A nanobody against a DUF6673 domain-containing protein

The nanobody covers a largely helical surface of its target, a DUF6673 domain-containing protein. One part is a hydrophobic patch of isoleucine, leucine and phenylalanine side chains. Next to it runs a helix that mixes polar and charged groups with further nonpolar ones.

The target sequence is: MIINGVELEDLDIYDVEVAEKYEKVIENINKNQKFEGLKDSVVIRKLCEEIFNVFNELFGEGTDRKVFGDRVNLKICLEAFASLTDQINSQKEELENIVSKYSPNRAQRRAKK

The starting nanobody, a VHH of 126 residues, is: QVQLVESGGGLVQPGGSLRLSCVASGFTWLLRMTGSMGWFRQAPGKEREGLSRISNGGKELTSYSDSVKGRFTISRDNAKNTVYLQMNSLKPEDTAVYYCARGQGFFLDPAEFDYWGQGTQVTVSS

Predicted complex (target, then binder):
């Protein structure tokens, strides 16, 4: 996948180790983060650093420097995160289509029981 | 505090249309960009059935169960944190409680969804 002009190896979420790593990274995202009363610069830094950690956890230490350099830019970081999540969601849609092709509609089969 | 709240249900005649809304709140910025939102329904005495899913993030990747494909359309408005289900050509068999849900899983399956609304009743009857 191409993230901020940098090629990263695609995450294969059909691989159990990759799927478990992605699940752990998502679980570690701050669920209670609040930005009220914070200066814009603090918000930018907090979000970007969380995104840096996501990329380092998924692709290896130092990936944040490879992709983002020394810049702490909220737009770049959010666009990178959106591209990552789009790649993961495309694989989930593909898997759903594969299952439908070889084992018709899981929801219909469950609904019949 | 994550909340999903459905609205737009009601009584409609066969062949009619309804649009359901689901307002999401309480997710952090990064979490809002992950996983998918889905619509499910449950008729009395039946198991909860997955109808449609839409991905969160920058792209709108959608899927539909065979029972509703071509009649129902899922969409979202990120500015309002709202997901919609446009239901056309409604049939008596579509009578159910309709649920909005959010999850991180691979499949349009109730077990793959972690957060649920309380539901809105849709009744299709003459």
């Amino acid at each position: 996948m191409i993230i901020n002009g940098v090629e990263l190896e695609d995450l294969d979420i059909y691989d159990v180790e990759v799927a478990e790593k992605y699940e752990k990274v998502i679980e570690n995202i701050n669920k209670n983060q609040k930005f009220e009363g914070l200066k814009d610069s603090v918000v930018i830094r907090k979000l970007c650093e969380e995104i840096f950690n996501v990329f380092n956890e998924l692709f290896g230490e130092g990936t944040d420097r490879k992709v983002f350099g020394d810049r702490v830019n909220l737009k770049i970081c959010l666009e990178a995160f959106a591209s990552l999540t789009d790649q993961i969601n495309s694989q989930k849609e593909e898997l759903e289509n594969i299952v439908s092709k070889y084992s018709p509609n899981r929801a219909q089969r469950r609904a019949k029981k | 505090q994550v909340q999903l709240v459905e609205s737009g249900g009601g009584l409609v005649q066969p062949g009619g249309s309804l649009r359901l809304s689901c307002v999401a709140s309480g997710f952090t910025w990064l979490l809002r960009m992950t996983g998918s939102m889905g619509w499910f329904r449950q008729a009395p005495g039946k198991e909860r059935e997955g109808l449609s899913r839409i991905s969160n993030g920058g792209k709108e990747l959608t899927s539909y169960s065979d029972s509703v494909k071509g009649r129902f359309t899922i969409s979202r408005d990120n500015a309002k944190n709202t997901v919609y289900l446009q239901m056309n050509s409604l049939k008596p068999e579509d009578t159910a409680v309709y649920y909005c849900a959010r999850g991180q899983g691979f499949f349009l399956d109730p077990a793959e969804f972690d957060y649920w609304g309380q539901g809105t009743q849709v009744t299709v009857s003459s």

Residues are numbered sequentially along each chain, not by an antibody scheme. All structures and outcomes here come from a structure prediction model, and real binding may differ.

At the start, the binder's CDR1 lies over the patch around target I29, L47, I51 and F81. CDR2 follows the helix near target D86 and N89, and CDR3 meets it farther along, from K92 to V99. Each variant is compared with the parent sequence, meaning the best design up to that point.

F106→G removes a CDR3 ring that rests against target I13, K92 and L95. The variant ranks lower than the parent sequence. The model cannot place it with confidence, so its contacts are uncertain. Glycine gives up nonpolar surface and loosens the backbone, and either could account for the drop.

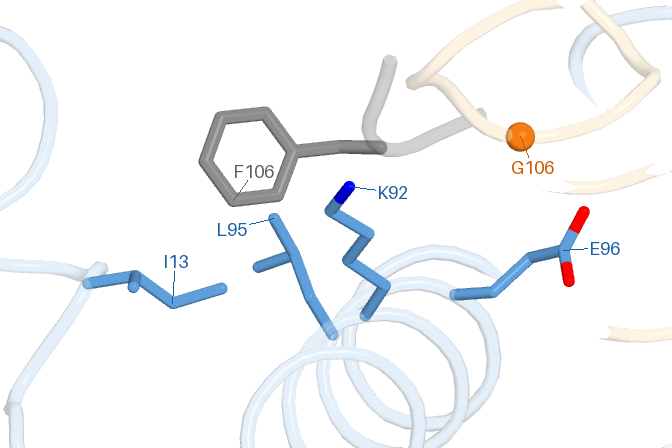
F106→G, with the variant laid onto the parent's pose, shows the old side chain in gray, the new residue in orange and target I13, K92, L95 and E96 in blue. In every panel, a dashed line is a polar contact in that particular model; the text counts only contacts that most of the models share.

S36→F replaces a CDR1 serine that has no consistent contact with the target. It outperforms the parent by a wide margin in silico and becomes the new parent sequence. The ring lies against target N89, K92 and E93, probably filling unused space along the carbon portions of these polar side chains. Binder R53 also moves its salt bridge from target E96 to E93, binder L61 reaches E93, and binder Q104 meets target I26.

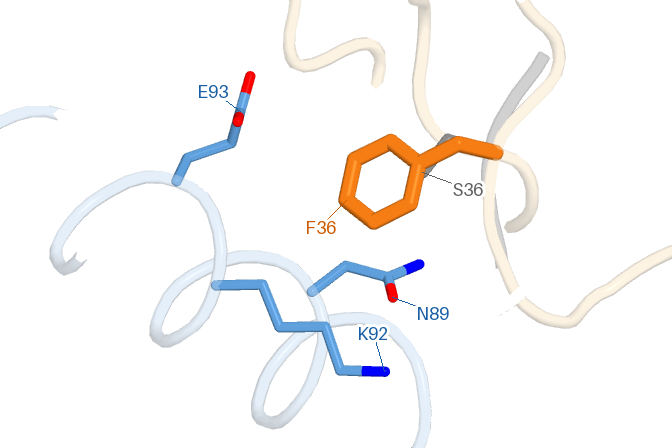
S36→F is shown with target N89, K92 and E93.

L30→N puts an amide in place of a CDR1 leucine nestled among target I29, E50, I51 and F81. This edit is expected to hurt. The asparagine still touches target I29 and hydrogen bonds to target N30 and the backbone of I26, while binder W29 picks up contacts with target I29, E50 and I51. These gains apparently do not repay the loss of leucine from a mostly hydrophobic site.

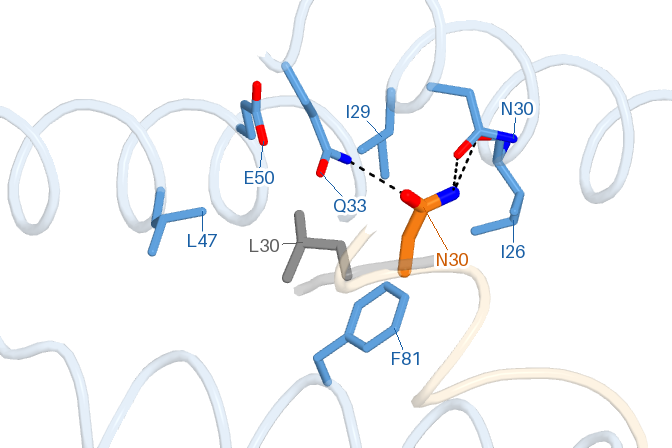
L30→N appears among target I26, I29, N30, E50 and F81.

R53→Y changes the CDR2 arginine that forms a salt bridge with target E93. By the model, the variant is far less likely to bind. Tyrosine only grazes target E93 and E96, and binder T34 and Q104 both lose touch with target I26. The likely cost is the removal of a positive charge facing an acidic stretch of helix.

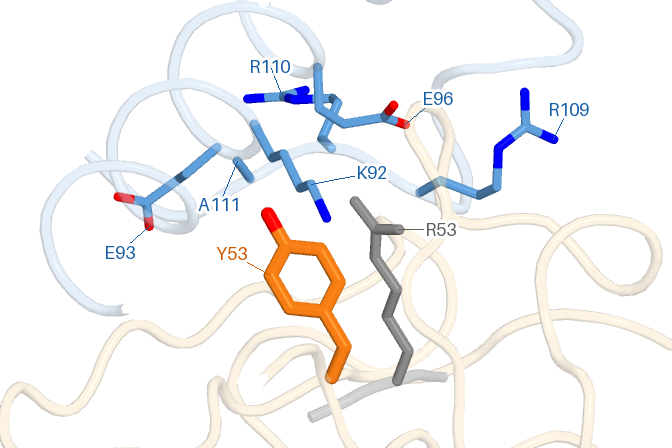
R53→Y is drawn with target K92, E93, E96 and R110.

F106→L trades the CDR3 ring, which in this parent touches target I13, Y14, K92 and L95, for a smaller hydrophobic group. The variant underperforms in silico. Leucine stays against target K92 and L95 but misses the loop residues I13 and Y14, and the salt bridge from binder R53 moves to target E96. Leucine seems to give up part of the ring's footprint without finding new partners of its own.

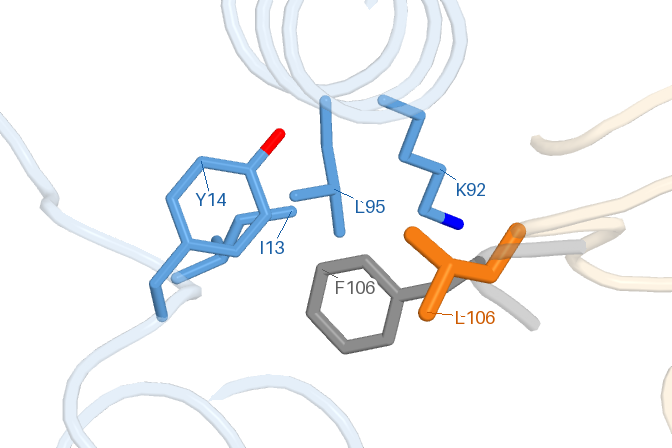
F106→L is seen beside target I13, Y14, K92 and L95.

In CDR2, L61→N makes a polar residue of a leucine lying across target N89, S90 and E93. It ranks far lower. The asparagine hydrogen bonds to target E93, but the pose shifts. Binder R53 loses its salt bridge, and the backbone hydrogen bonds from binder M33 to target T85 and from binder G35 to target N89 disappear. The leucine may be what seats the binder in register along the helix.

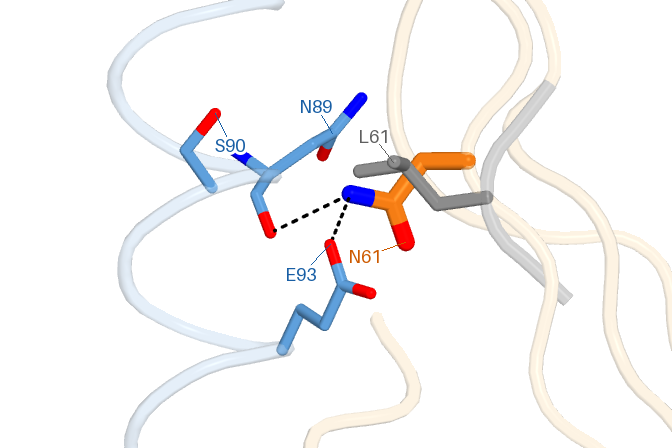
L61→N is shown with target N89, S90 and E93.

G57→K adds a long, charged side chain at a CDR2 glycine that only brushes target T85 and D86. The edit is expected to hurt badly. No reliable pose emerges, so contacts cannot explain the result. Binder N56, G58 and K59 all make backbone hydrogen bonds with the target in the parent, and this turn may need glycine's small size or unusual backbone angles.

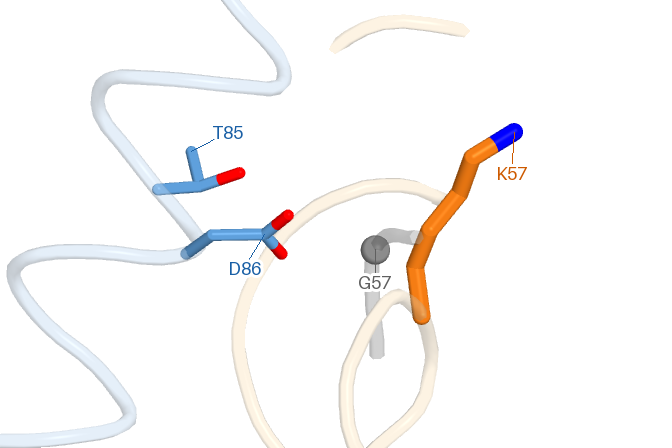
G57→K appears with target T85 and D86.

F106→I puts a beta-branched side chain where the CDR3 ring meets target I13, Y14, K92 and L95. The variant ranks about level with the parent sequence, which is retained. Isoleucine sits differently, against target K92, E93 and E96. Elsewhere, binder T28 gains a hydrogen bond to the backbone of target I29 and binder R53 a salt bridge to target E96, while binder G35 loses its bond to target N89. The new contacts plausibly offset the lost ones.

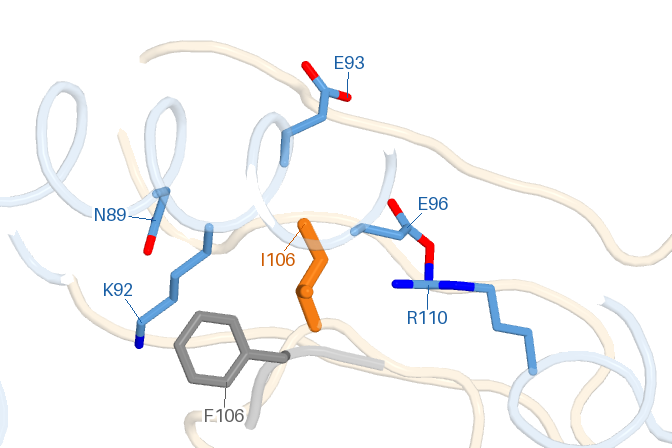
F106→I, with the old binder laid onto the new pose, is drawn with target N89, K92, E93 and E96.

L30→F enlarges the CDR1 leucine that contacts target I29, E50, I51 and F81. This variant falls far down the ranking. Phenylalanine touches the same residues, but binder L31, L61 and Q104 lose contact with target I29, E93 and I26, respectively. A new salt bridge from binder D109 to target R110 does not rescue it. The ring is probably too bulky for the site and disturbs the fit elsewhere.

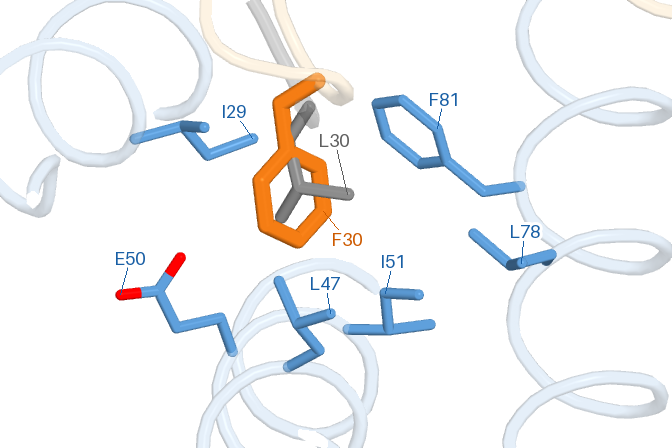
L30→F is shown among target I29, L47, E50, I51 and F81.

L61→W brings a large aromatic group to the CDR2 position over target N89, S90 and E93. In silico it underperforms severely. Tryptophan keeps those partners, but the backbone hydrogen bond between binder G35 and target N89 is lost, perhaps because the indole props the chains apart. Taken with the asparagine variant, this suggests that both leucine's size and its nonpolar character matter.

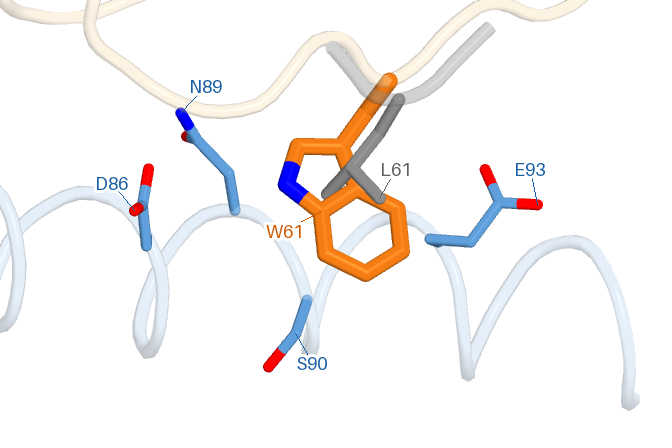
L61→W is seen with target D86, N89, S90 and E93.

Q104→N shortens a CDR3 glutamine that leans on target I26 and makes a backbone hydrogen bond to target K92. The model finds the variant much less likely to bind. The bond to K92 survives, but neither the asparagine nor binder T34 touches target I26. Binder G35 loses its bond to target N89, and binder R53 switches from target E93 to E96. Glutamine's extra methylene may supply the reach needed to span I26 and K92.

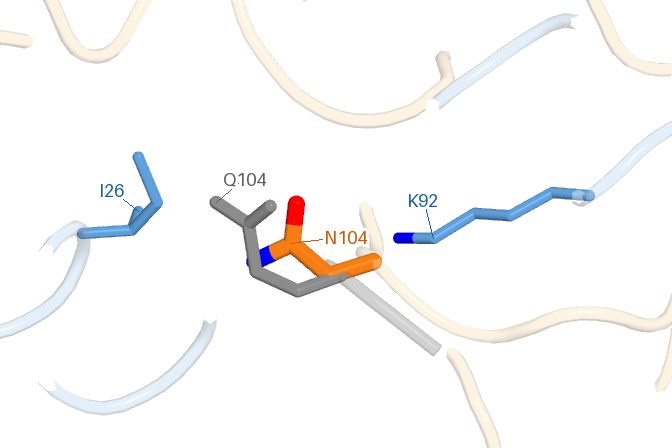
Q104→N is drawn with target I26 and K92.

L31→A trims a CDR1 leucine that touches target I29 and K31. The edit is expected to help, and it joins S36→F in the parent sequence. Alanine makes only glancing contact with target I29 and N30, but binder T28 gains a hydrogen bond to the backbone of target I29, and binder D109 a salt bridge to target R110. Less bulk here may let the surrounding loop settle more comfortably.

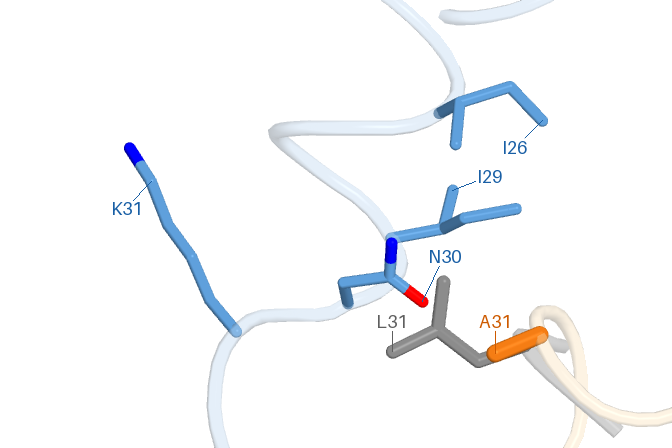
L31→A appears beside target I26, I29, N30 and K31.

G105→Y places a ring on a CDR3 glycine that lightly touches target K92. The result ranks far below the parent sequence. Tyrosine merely skims target E23, while binder W29 and G35 lose their backbone hydrogen bonds to target Q33 and N89, and binder F36 comes off target E93. The loop probably needs either the flexibility or the clearance that glycine provides.

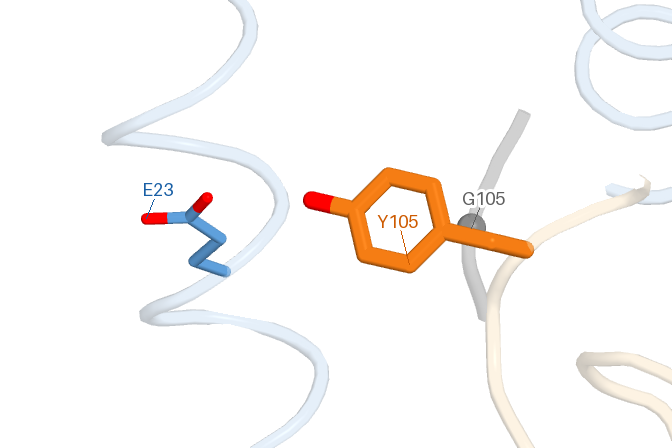
G105→Y is shown with target E23.

W29→E substitutes an acid for the CDR1 tryptophan that rests on target L47 and makes a backbone hydrogen bond to target Q33. The predicted chance of binding is essentially unchanged, and the edit is not carried forward. Glutamate has only faint contact with target Q33, F35 and L47. For all its size, the tryptophan appears to contribute little.

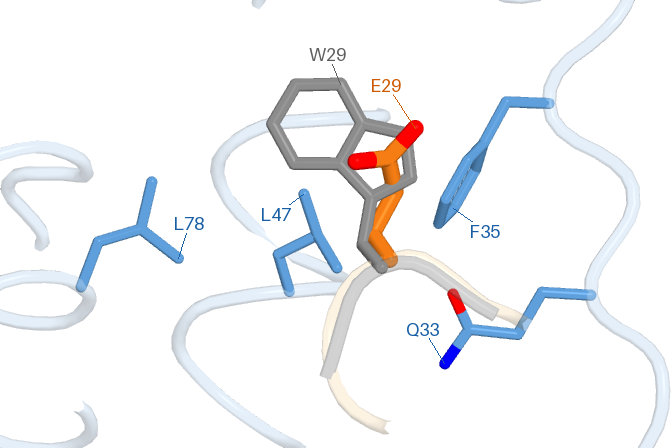
W29→E is drawn with target Q33, F35, L47 and L78.

L108→M alters a CDR3 leucine at the fringe of target E96 and R106. It performs about as well as the parent in silico, so leucine stays. Methionine just brushes target E96, and the salt bridge between binder D109 and target R110 is lost. The position looks peripheral, and that bridge seems to count for little on its own.

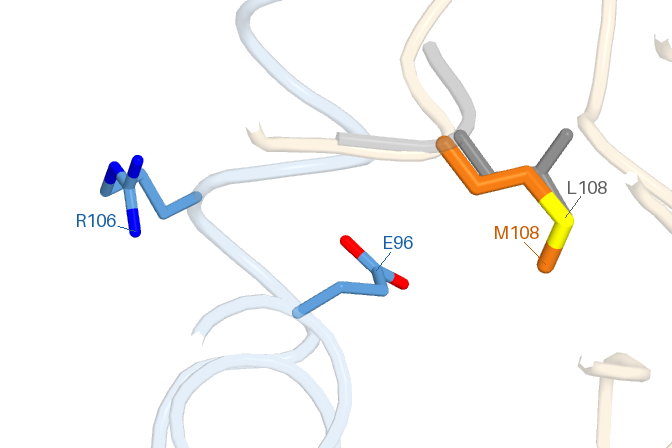
L108→M appears with target E96 and R106.

A31→K lengthens the CDR1 alanine that sits lightly against target I29 and N30. By the model, this variant is less likely to bind. Lysine forms a salt bridge with target E27, and binder R53 and S63 engage target E96. However, binder T28 and W29 lose their hydrogen bonds to target I29 and Q33, and binder L30 parts from target E50. As with leucine, a longer side chain seems to make its own contacts at its neighbors' expense.

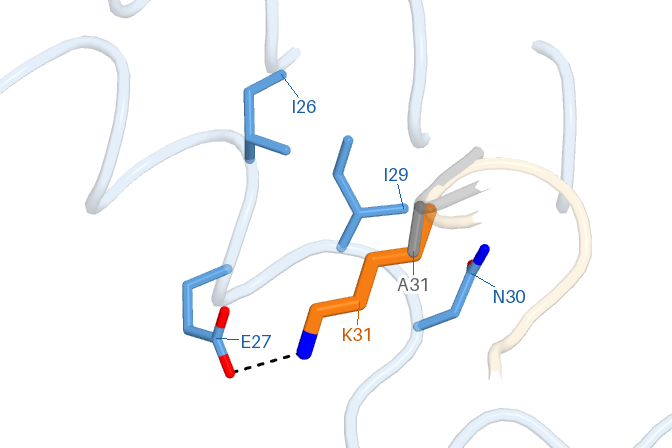
A31→K is seen beside target I26, E27, I29 and N30.

E112→D shortens a CDR3 glutamate that makes no lasting contact with the target. The edit is expected neither to help nor to hurt, and the parent sequence stands. Aspartate also stays clear of the target, so a neutral result fits a conservative change outside the interface.

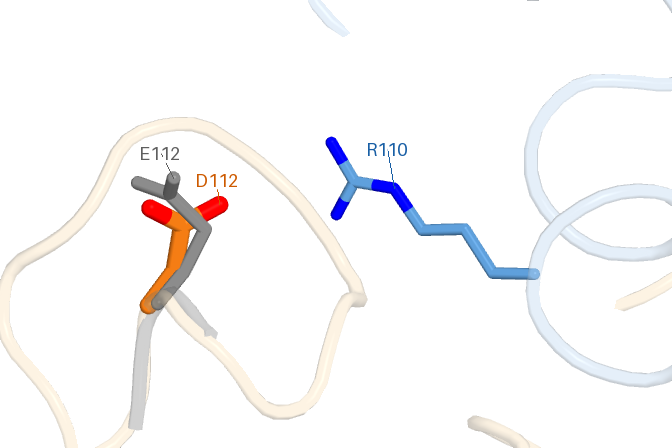
E112→D is shown with target R110.

R53→W exchanges the CDR2 arginine paired with target E93 for an indole. The variant ranks lower. Tryptophan lies against E93 but cannot form the salt bridge, and binder G35, F36 and F106 lose contacts with target N89, E93 and L95, respectively. Its closer contact with E93 may explain why the penalty is milder than tyrosine's, although the parents differ. Neither ring appears to make up for the charge.

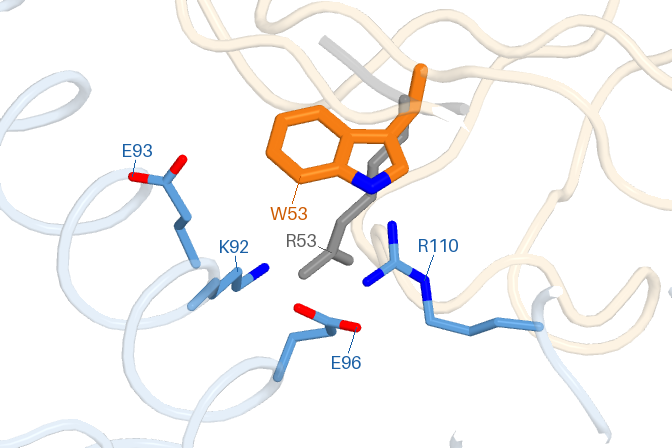
R53→W is drawn with target K92, E93, E96 and R110.

The best design overall carries S36→F and L31→A. It ranks far higher than the start, and its interface is predicted with moderate confidence.

Its sequence is: QVQLVESGGGLVQPGGSLRLSCVASGFTWLARMTGFMGWFRQAPGKEREGLSRISNGGKELTSYSDSVKGRFTISRDNAKNTVYLQMNSLKPEDTAVYYCARGQGFFLDPAEFDYWGQGTQVTVSS

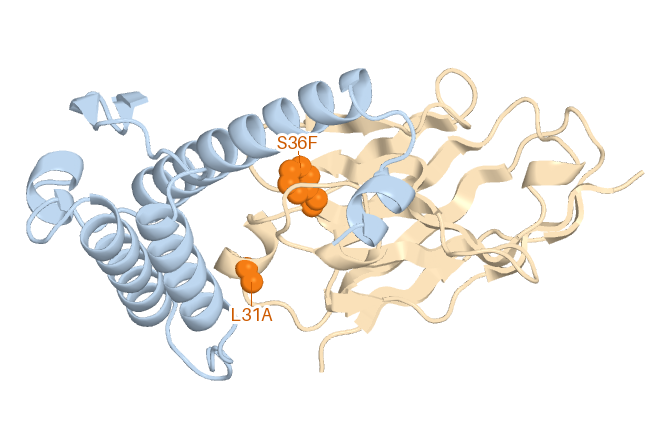
The whole final complex shows the target in pale blue and the binder in pale orange, with the side chains from S36→F and L31→A as orange spheres.

Against this target, the predictions favor a binder that fits the hydrophobic patch closely and lies snugly along the adjoining helix. In CDR1, that means leucine at binder position 30, against target I29, I51 and F81, a small residue such as alanine at 31, and phenylalanine at 36, across target N89, K92 and E93. In CDR2, they favor arginine at 53, facing target E93, and leucine at 61. In CDR3, they favor glutamine at 104, reaching target I26, and phenylalanine or isoleucine at 106, where leucine and glycine fare less well. Binder positions 29, 108 and 112 tolerate the substitutions tried.

The predictions disfavor making binder L30 or L61 polar or aromatic, replacing binder R53 with a ring, shortening binder Q104, and putting large side chains at binder G57 or G105. A new hydrogen bond or salt bridge is no assurance of better predicted binding, especially when the contacts around it are lost.